The target is an SMI1 / KNR4 family protein from Streptococcus.

Target sequence: MEQDIFGFEFPSFYHQFLLEWDEVDPYEIGDSGICLYAKEDLLERNETYQIEVDEPDFFMIGQEGDLAYFIKKNADDCIYENDLGALGSLEMQKVAATVYDFIDKVLEKRL

Starting nanobody, numbered sequentially along its chain: EVQLVESGGGVVQPGGSLRLSCAASGFSISSALLRWYRQAAGIERELIASIYSPLLILYVKSVKGRFTISRDNSENTMYLQMNSLRAEDTGLYYCATLPYDPDTGKSVEHWGQGTLVTVSS

Computed backbone of the complex, before any changes:
Amino acid sequence: MEQDIFGFEFPSFYHQFLLEWDEVDPYEIGDSGICLYAKEDLLERNETYQIEVDEPDFFMIGQEGDLAYFIKKNADDCIYENDLGALGSLEMQKVAATVYDFIDKVLEKRL
Amino acid sequence: EVQLVESGGGVVQPGGSLRLSCAASGFSISSALLRWYRQAAGIERELIASIYSPLLILYVKSVKGRFTISRDNSENTMYLQMNSLRAEDTGLYYCATLPYDPDTGKSVEHWGQGTLVTVSS
């Protein structure tokens, strides 16, 4: 399963989100500028930004420009945020309890 | 005190329709993450649809276009309209809720007991 492909099991709610959004295109959250990567792009995106080097306990799942969003390996369902230029320097910040909470928070602020 | 009660399951022929209900008590559904799961014999429960807000409704690929999730806040009830039913839709259908608590940041998932859907000729 995910252990074989990604080297860890995804948090339960992120796993369920990827089951629901199984498109090849990223999930764009309204018109916020934030996107969540399609499952097939996850490994390439994490390699491109060298997340395994700078933040081995985290896995990048989306971004808005230089602001990136993560799950924490083998921990919880929370969504974390950090600036790509500050990886390894600044602490990851919890911004939502689950990926669904995250998406709804982003959508609600447009209103 | 949180309680979820599913109803509306039954036996239908392939191509048929059913409407499931999930009556909630002990909380307001208007501020909760609500989901439908199903479980076929011998496998794990699978998420099939979720509604987090009027703007965030998601379906798994196998039911998209056939199933419609909705809720009625005045009756504190969530629904699942199932159309074009297939044999592989047979299973026990559960509703679940994940009440959002911004003060604690913790989520405690609550489940109903399930309602059986059998699709057979």
């Amino acid at each position: 399963m995910e252990q074989d492909i990604f080297g860890f099991e995804f948090p339960s709610f992120y796993h369920q989100f990827l089951l629901e959004w199984d498109e090849v295109d990223p999930y764009e959250i309204g018109d916020s500028g934030i996107c969540l990567y399609a499952k097939e792009d996850l490994l390439e995106r994490n390699e491109t930004y060298q997340i395994e080097v700078d933040e081995p306990d985290f896995f990048m799942i989306g971004q808005e420009g230089d602001l990136a969003y993560f799950i924490k390996k083998n921990a919880d369902d929370c969504i974390y945020e950090n600036d790509l230029g500050a990886l390894g320097s600044l602490e990851m910040q919890k911004v939502a309890a689950t990926v669904y909470d995250f998406i709804d928070k982003v959508l609600e602020k447009r209103l | 005190e949180v309680q979820l009660v599913e109803s509306g399951g039954g036996v239908v022929q392939p191509g048929g329709s059913l409407r499931l209900s999930c009556a909630a008590s002990g909380f307001s559904i208007s501020s909760a993450l609500l989901r439908w799961y199903r479980q076929a014999a011998g496998i794990e429960r699978e998420l099939i649809a979720s509604i987090y807000s009027p703007l965030l409704i998601l379906y798994v690929k196998s039911v998209k276009g056939r199933f419609t999730i909705s809720r009625d806040n005045s009756e504190n009830t969530m629904y699942l309209q199932m159309n074009s039913l297939r044999a592989e839709d047979t299973g026990l259908y559960y509703c679940a809720t994940l009440p959002y608590d911004p003060d604690t940041g913790k989520s405690v998932e609550h489940w109903g007991q399930g309602t059986l859907v059998t699709v057979s000729s």

Every structure and binding outcome here is a computational prediction, and none comes from an experiment.

Q: What happens when the binder's CDR3 takes two mutations, proline 99 to histidine and tyrosine 100 to lysine?

A: Predicted affinity is much higher. Neither original residue keeps a steady contact, whereas Lys100 lies against the target's Phe13 and Thr98 and hydrogen-bonds to the backbone of its Ala97. His99 only grazes Phe13, though removing the proline may let the loop settle differently. This variant becomes the template for further mutations.

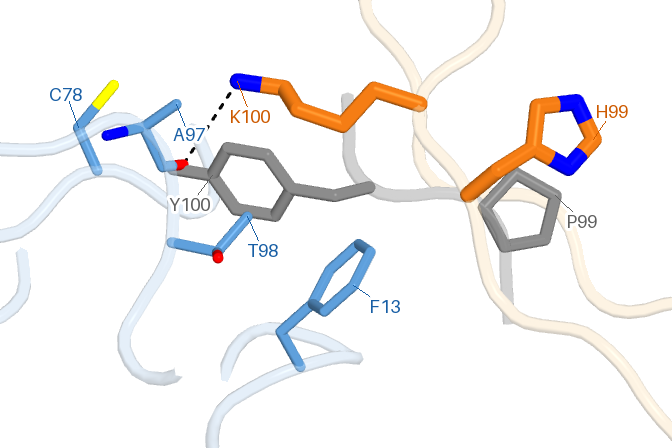
Tyrosine 100 to lysine and proline 99 to histidine, with the old binder laid onto the new pose: old side chains gray, new ones orange, and target Phe13, Ala97 and Thr98 blue. Only one of the repeated predictions is pictured each time, with dashes for its possible hydrogen bonds; the text follows the consensus of the predictions, so the two can differ.

Q: How about tyrosine 52 to leucine in CDR2, with leucine 98 to phenylalanine in CDR3?

A: The pair is predicted to diminish binding sharply. In the template, Tyr52 covers the target's Tyr100, Asp101 and Asp104, while Leu98 meets its Ser12, Phe13 and Gln16. The variant cannot be placed reliably, perhaps because both helical patches are disturbed at once.

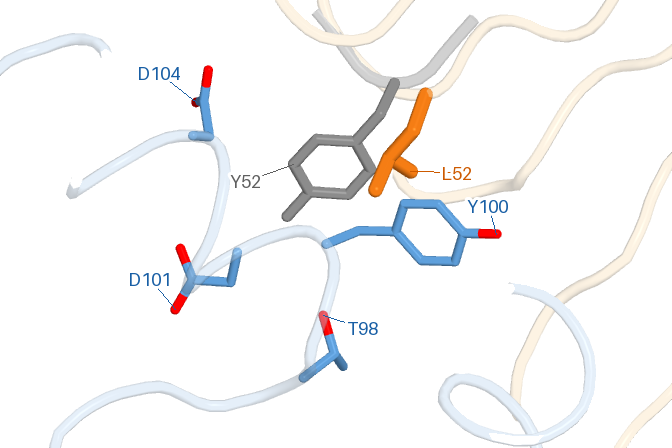
Tyrosine 52 to leucine, beside target Tyr100, Asp101 and Asp104.

Q: What do leucine 33 to phenylalanine in CDR1 and serine 107 to aspartate in CDR3 do?

A: Predicted affinity is far lower. Leu33 normally touches target Gln16 and Tyr100, and Ser107 touches target Phe13. Crowding from the ring or a charge beside Phe13 could be responsible, but there is no dependable pose to inspect.

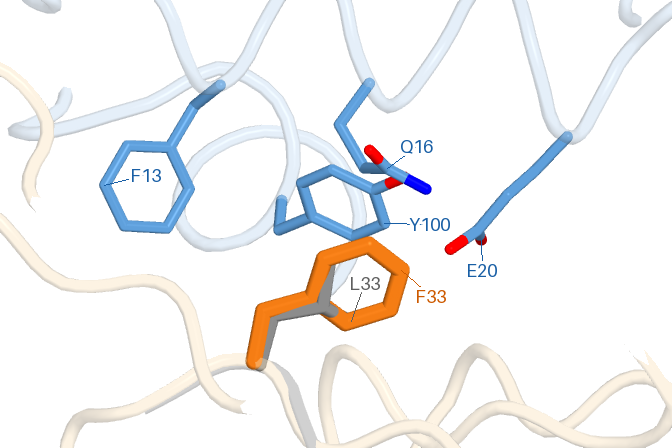
Leucine 33 to phenylalanine, laid onto the template's pose near target Gln16 and Tyr100.

Q: And arginine 35 to glutamate in CDR1, with lysine 100 to leucine?

A: This is predicted to boost binding, and it becomes the template. Leu100 gives up lysine's backbone hydrogen bond but nestles among the target's Phe13, Asp77, Ala97 and Thr98, which suggests that nonpolar packing suits this spot. Glu35 hydrogen-bonds to target Gln16 as arginine did, despite sitting near the like charge of target Glu20.

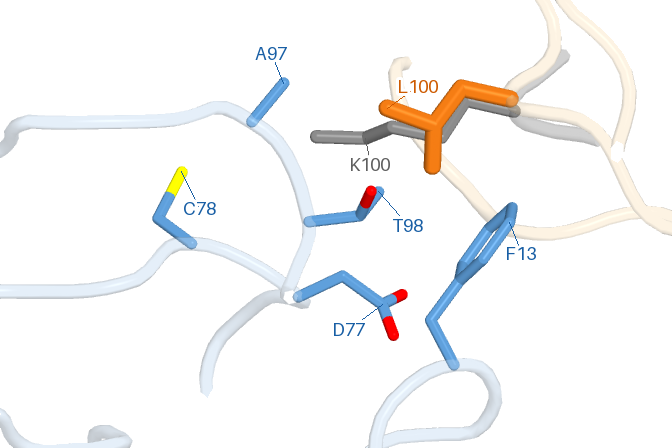
Lysine 100 to leucine, among target Phe13, Asp77, Ala97 and Thr98.

Q: What comes of tyrosine 52 to histidine with serine 107 to leucine?

A: Predicted affinity is much lower. His52 gains a hydrogen bond to target Asp104 but loses contact with Asp101. The binder's Leu107 still meets target Phe13 but cannot make serine's hydrogen bond to target Ser12, and the bond from Glu35 to target Gln16 also goes. These losses seem to outweigh the gains.

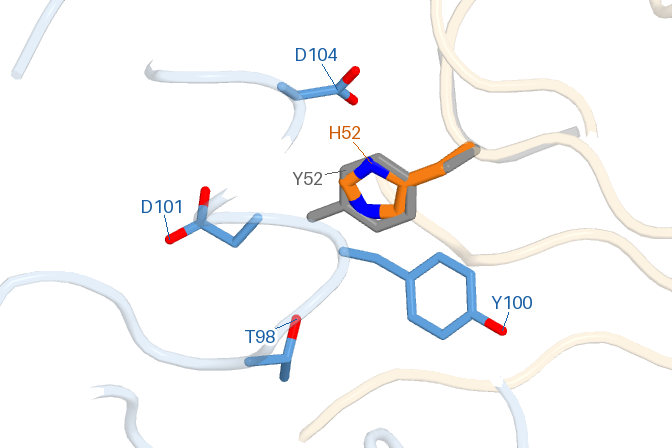
Tyrosine 52 to histidine, near target Tyr100, Asp101 and Asp104.

Q: How does leucine 56 to asparagine in CDR2 fare alongside leucine 98 to phenylalanine?

A: It is predicted to diminish binding greatly. Leu56 rests on the target's Tyr100 and Ile103, a hydrophobic surface that polar Asn56 only skims. Phe98 keeps target Phe13 and Gln16 but loses Ser12. Poorer packing at either site is a plausible cause.

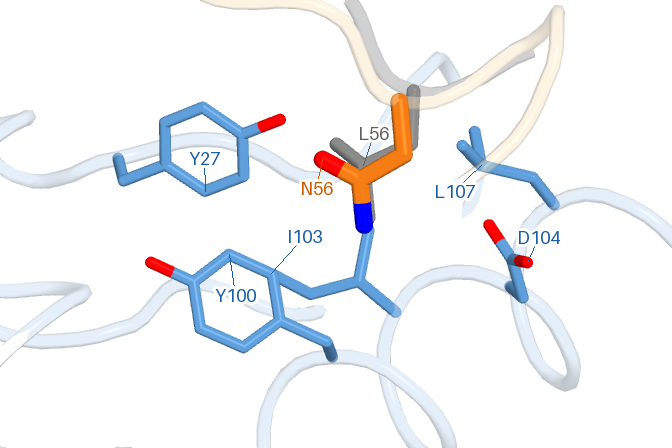
Leucine 56 to asparagine, by target Tyr100, Ile103 and Asp104.

Q: What if tyrosine 52 to leucine comes with leucine 100 to glutamate?

A: The variant has far lower predicted affinity. Leu52 no longer reaches target Asp101, and Glu100 retains only a faint touch on target Ala97, abandoning Phe13, Asp77 and Thr98. A carboxylate is probably unwelcome between an aromatic ring and another acid.

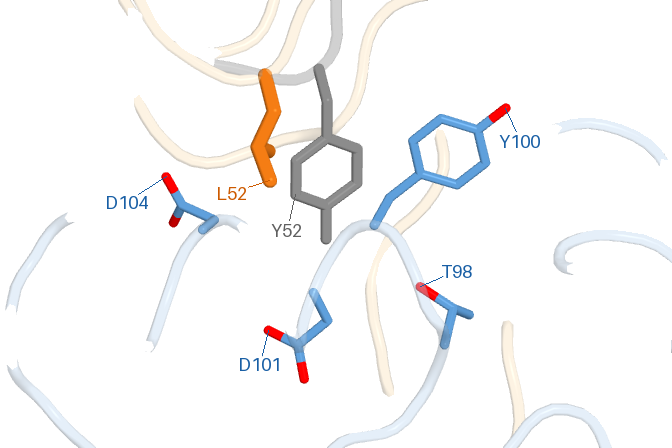
Tyrosine 52 to leucine, with target Thr98, Tyr100, Asp101 and Asp104.

Q: What about glutamate 35 to tyrosine and histidine 99 to glycine?

A: Predicted affinity is lower. Tyr35 removes the like-charge pairing with target Glu20, but trades the hydrogen bond to target Gln16 for simple packing. Gly99, like histidine, hardly meets target Phe13. Its flexibility may loosen CDR3, where Leu98 and Ser107 both shed contacts.

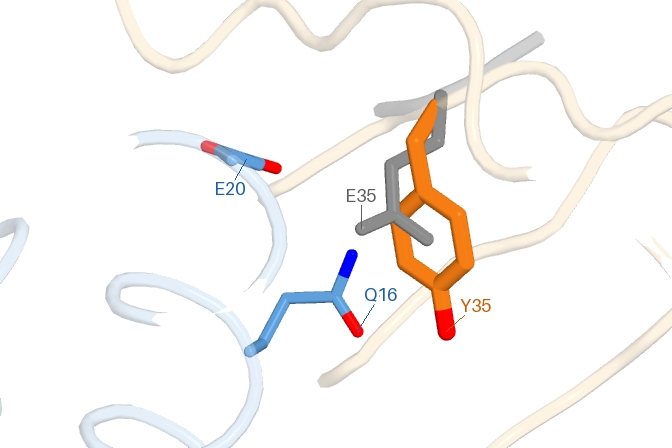
Glutamate 35 to tyrosine, next to target Gln16 and Glu20.

Q: How does the template respond to leucine 33 to valine, with serine 50 to lysine in CDR2?

A: These mutations are predicted to diminish binding severely, and no trustworthy pose emerges. Valine may fall short of target Gln16 and Tyr100, which Leu33 reaches. Lysine looks like a natural partner for target Glu20, but it may be too long for the space where Ser50 hydrogen-bonds to that acid.

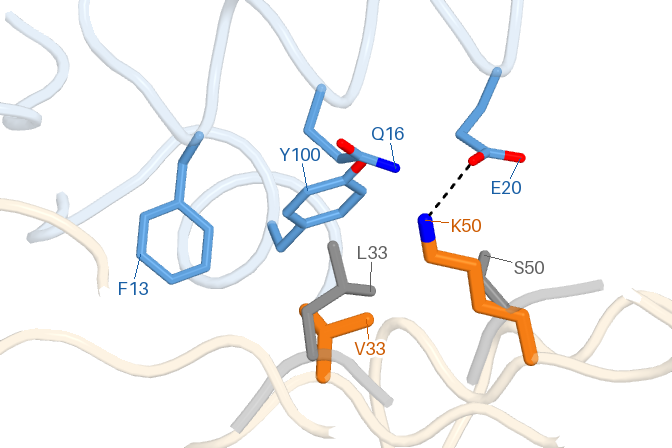
Leucine 33 to valine and serine 50 to lysine, near target Gln16, Glu20 and Tyr100.

Q: What follows from histidine 99 to leucine and serine 107 to glutamine?

A: Predicted affinity comes out lower. Leu99 stays at the fringe of target Phe13. Gln107 keeps the hydrogen bond to target Ser12 and adds one to Asp77, while the binder's Leu100 loses Asp77 and its Leu98 loses target Gln16. The longer side chain may gain contacts at its neighbors' expense.

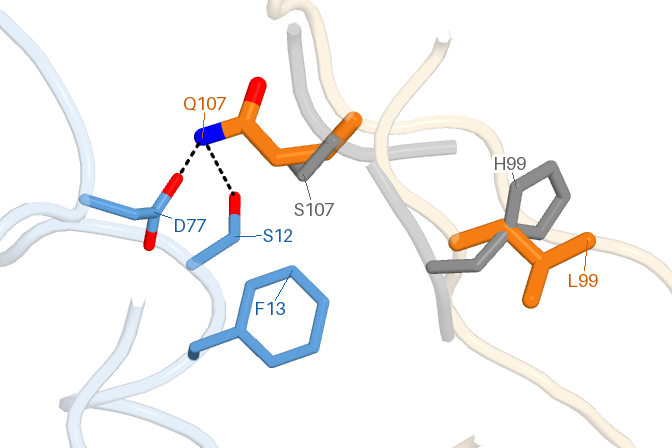
Serine 107 to glutamine and histidine 99 to leucine, with target Ser12, Phe13 and Asp77.

Q: What do tyrosine 52 to phenylalanine and leucine 55 to tyrosine, both in CDR2, achieve?

A: Predicted affinity is essentially unchanged, so the template stays. Phe52 preserves the contacts with target Tyr100, Asp101 and Asp104, suggesting that the ring matters more than the hydroxyl. Tyr55 lies on target Leu107 and Glu108 just as leucine does.

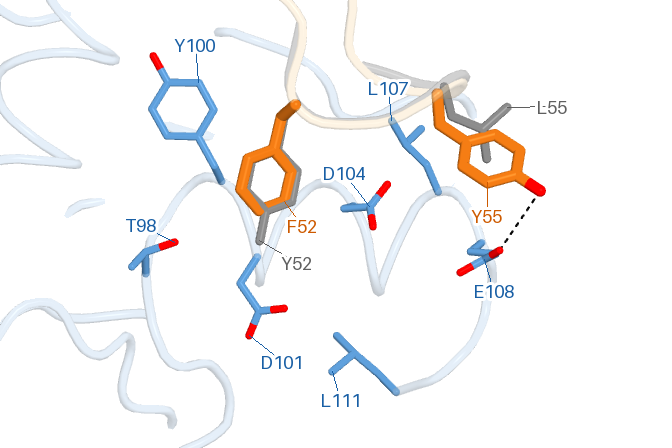
Tyrosine 52 to phenylalanine and leucine 55 to tyrosine, along target Tyr100, Asp104, Leu107 and Glu108.

Q: And leucine 33 to tryptophan with leucine 55 to asparagine?

A: Predicted affinity is much lower, and the binder's placement becomes uncertain. Tryptophan may be too bulky for leucine's spot by target Gln16 and Tyr100, while asparagine offers less nonpolar surface to target Leu107.

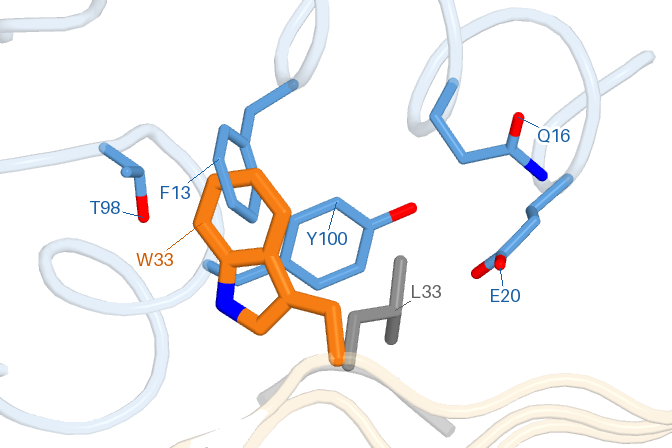
Leucine 33 to tryptophan, laid onto the template's pose by target Phe13, Gln16 and Tyr100.

Q: What happens when glutamate 35 to tyrosine joins leucine 98 to phenylalanine?

A: The combination is predicted to diminish binding strongly. This time Tyr35 keeps the hydrogen bond to target Gln16, but Phe98 holds only target Phe13, losing Ser12 and Gln16. The binder's Ser107 also loses its bond to Ser12, so the ring at 98 may be displacing CDR3.

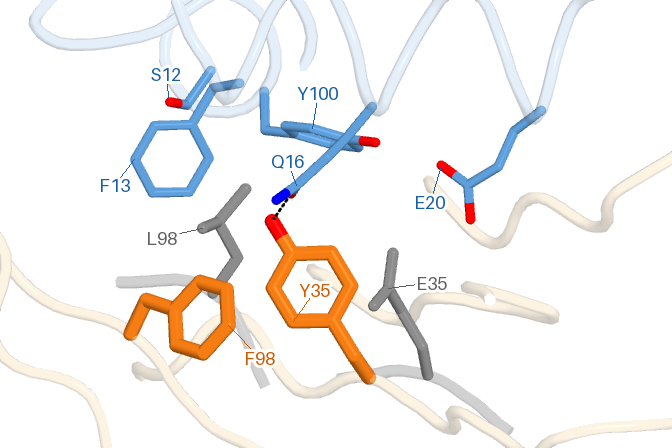
Glutamate 35 to tyrosine and leucine 98 to phenylalanine, facing target Ser12, Phe13, Gln16 and Glu20.

Q: How do serine 53 to asparagine and leucine 56 to tyrosine play out in CDR2?

A: They leave predicted affinity far lower. Asn53 hydrogen-bonds to target Asp104 as serine does, and Tyr56 keeps target Tyr100 and Ile103 while adding a bond to Glu20. The binder's Leu98 slips off target Gln16, but the contacts do little to explain so large a drop.

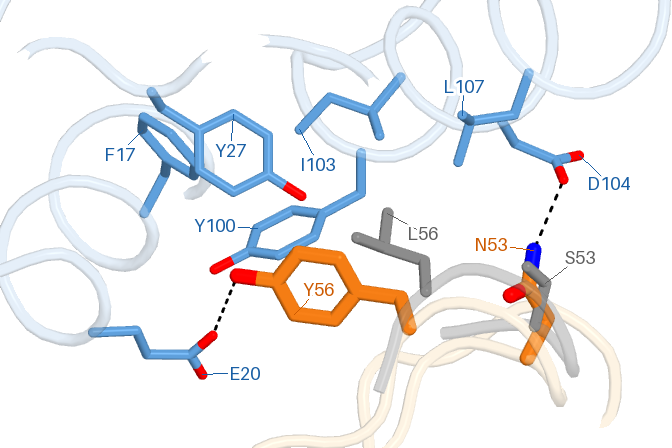
Leucine 56 to tyrosine and serine 53 to asparagine, near target Glu20, Tyr100, Ile103 and Asp104.

Q: What about leucine 55 to asparagine with leucine 98 to isoleucine?

A: This variant is predicted to diminish binding. Asn55 keeps target Leu107 but loses Glu108, and Ile98 keeps target Phe13 and Gln16 but loses Ser12. Isoleucine is the same size as leucine, so the position of the branch may matter here.

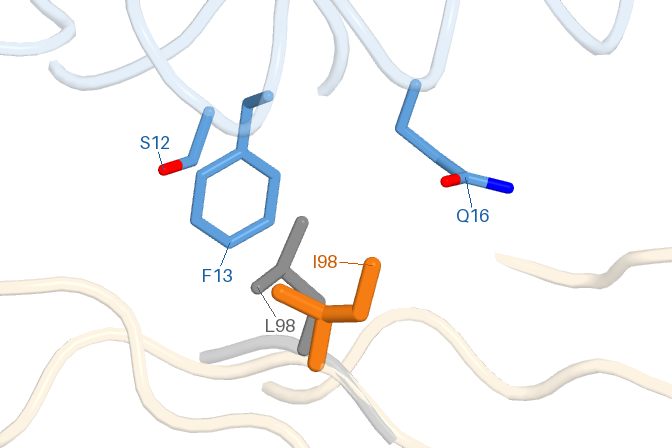
Leucine 98 to isoleucine, against target Ser12, Phe13 and Gln16.

Q: What results from serine 53 to lysine and leucine 56 to methionine?

A: Predicted affinity is much lower. Lys53 turns the hydrogen bond with target Asp104 into a salt bridge, Met56 retains target Tyr100 and Ile103, and the binder's Leu98 loses target Gln16. The contacts give no clear reason, though ordering two long, flexible side chains could be costly.

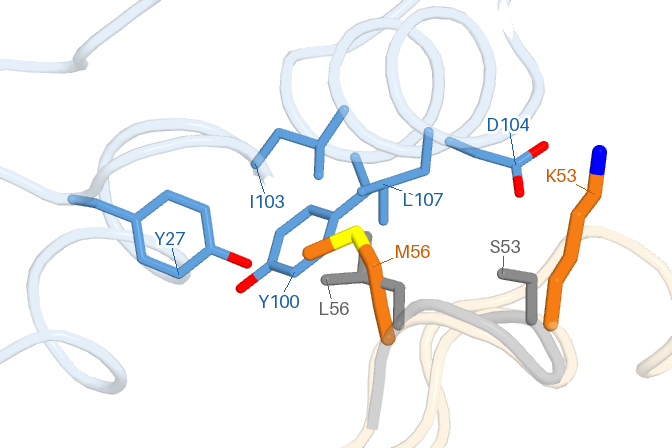
Leucine 56 to methionine and serine 53 to lysine, beside target Tyr100, Ile103 and Asp104.

Q: How about leucine 55 to arginine with serine 107 to alanine?

A: Predicted affinity is higher, making this the new template. Arg55 keeps leucine's contacts with target Leu107 and Glu108 and adds a salt bridge to Asp104. Ala107 stays on target Phe13 but forfeits the hydrogen bond to Ser12. A positive charge on the acidic helix is a plausible source of the gain, though neither mutation is tested alone.

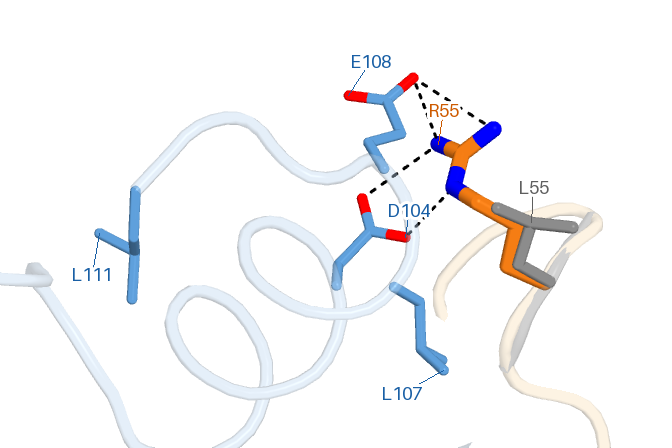
Leucine 55 to arginine, with target Asp104, Leu107 and Glu108.

Q: On this template, what do tyrosine 52 to leucine and leucine 98 to phenylalanine do?

A: Once again they are predicted to diminish binding sharply. Leu52 touches target Glu20 and Tyr100 but leaves Asp101 and Asp104, whereas Phe98 keeps target Phe13 and Gln16. The visible loss is at 52, though a poor fit at 98 may contribute.

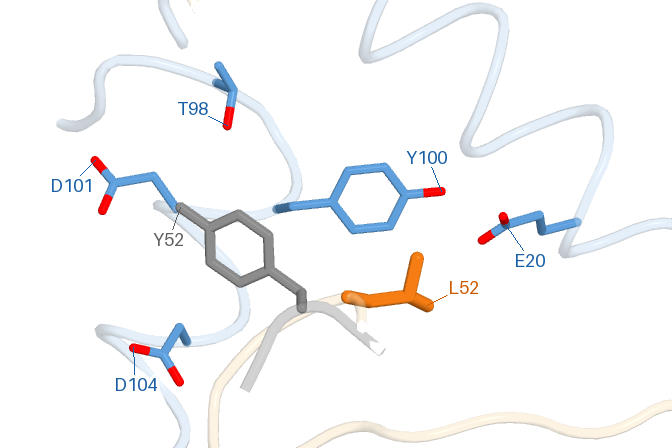
Tyrosine 52 to leucine, amid target Glu20, Tyr100, Asp101 and Asp104.

Q: What is the effect of leucine 98 to valine with histidine 99 to isoleucine?

A: Predicted affinity is lower. The shorter Val98 reaches target Phe13 but no longer Gln16, and Ile99 remains as marginal as histidine. The binder's Leu100 also loses target Thr98, perhaps because adjacent beta-branched residues reshape the loop.

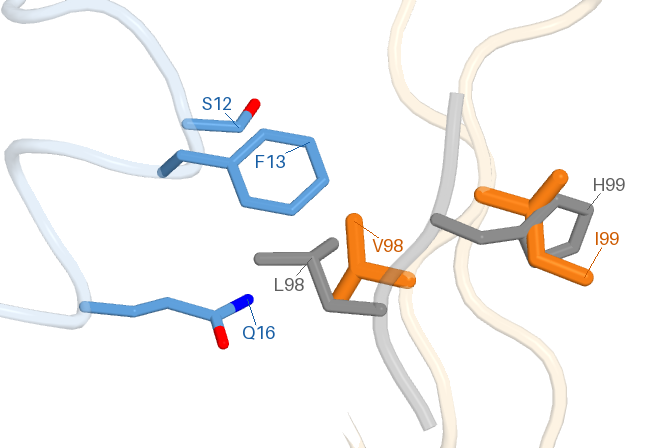
Leucine 98 to valine and histidine 99 to isoleucine, near target Ser12, Phe13 and Gln16.

The best design overall carries arginine 35 to glutamate, leucine 55 to arginine, proline 99 to histidine, tyrosine 100 to leucine and serine 107 to alanine. Its predicted affinity is much higher than the starting nanobody's, and its interface is modelled with confidence.

Final sequence: EVQLVESGGGVVQPGGSLRLSCAASGFSISSALLEWYRQAAGIERELIASIYSPRLILYVKSVKGRFTISRDNSENTMYLQMNSLRAEDTGLYYCATLHLDPDTGKAVEHWGQGTLVTVSS

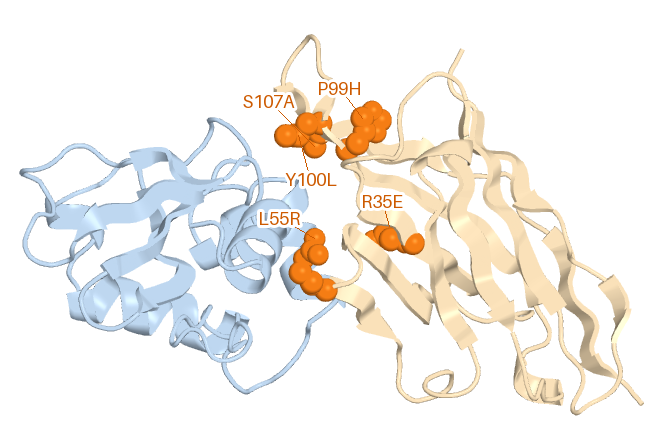
The whole final complex, with the target pale blue, the binder pale orange and side chains that differ from the start as orange spheres.

So what does this target want from a binder? Because the mutations come in pairs, preferences at single positions are inferences. Along the target helix running from Tyr100 to Glu108, the predictions favor a six-membered aromatic ring at binder position 52 and leucines at 33 and 56, all around target Tyr100. They also favor a small hydrogen-bonding serine at 53 and an arginine at 55, both engaging target Asp104.

Around target Phe13, the predictions favor leucines at binder positions 98 and 100 and a small residue at 107, with His99 at the margin. The target's Gln16 takes hydrogen bonds from the binder's Glu35 and framework Tyr37. Its Glu20 takes one from the binder's Ser50 and is flanked by framework Leu47 and Leu58.

On the binder, the changes to avoid are resizing Leu33, replacing Leu56 or Leu98, putting leucine or histidine at 52, placing an acid at 100, and lengthening the side chains at 50, 53 or 107. Several variants add a hydrogen bond or salt bridge and still have lower predicted affinity, so the predictions favor new polar contacts only where the surrounding fit is largely preserved.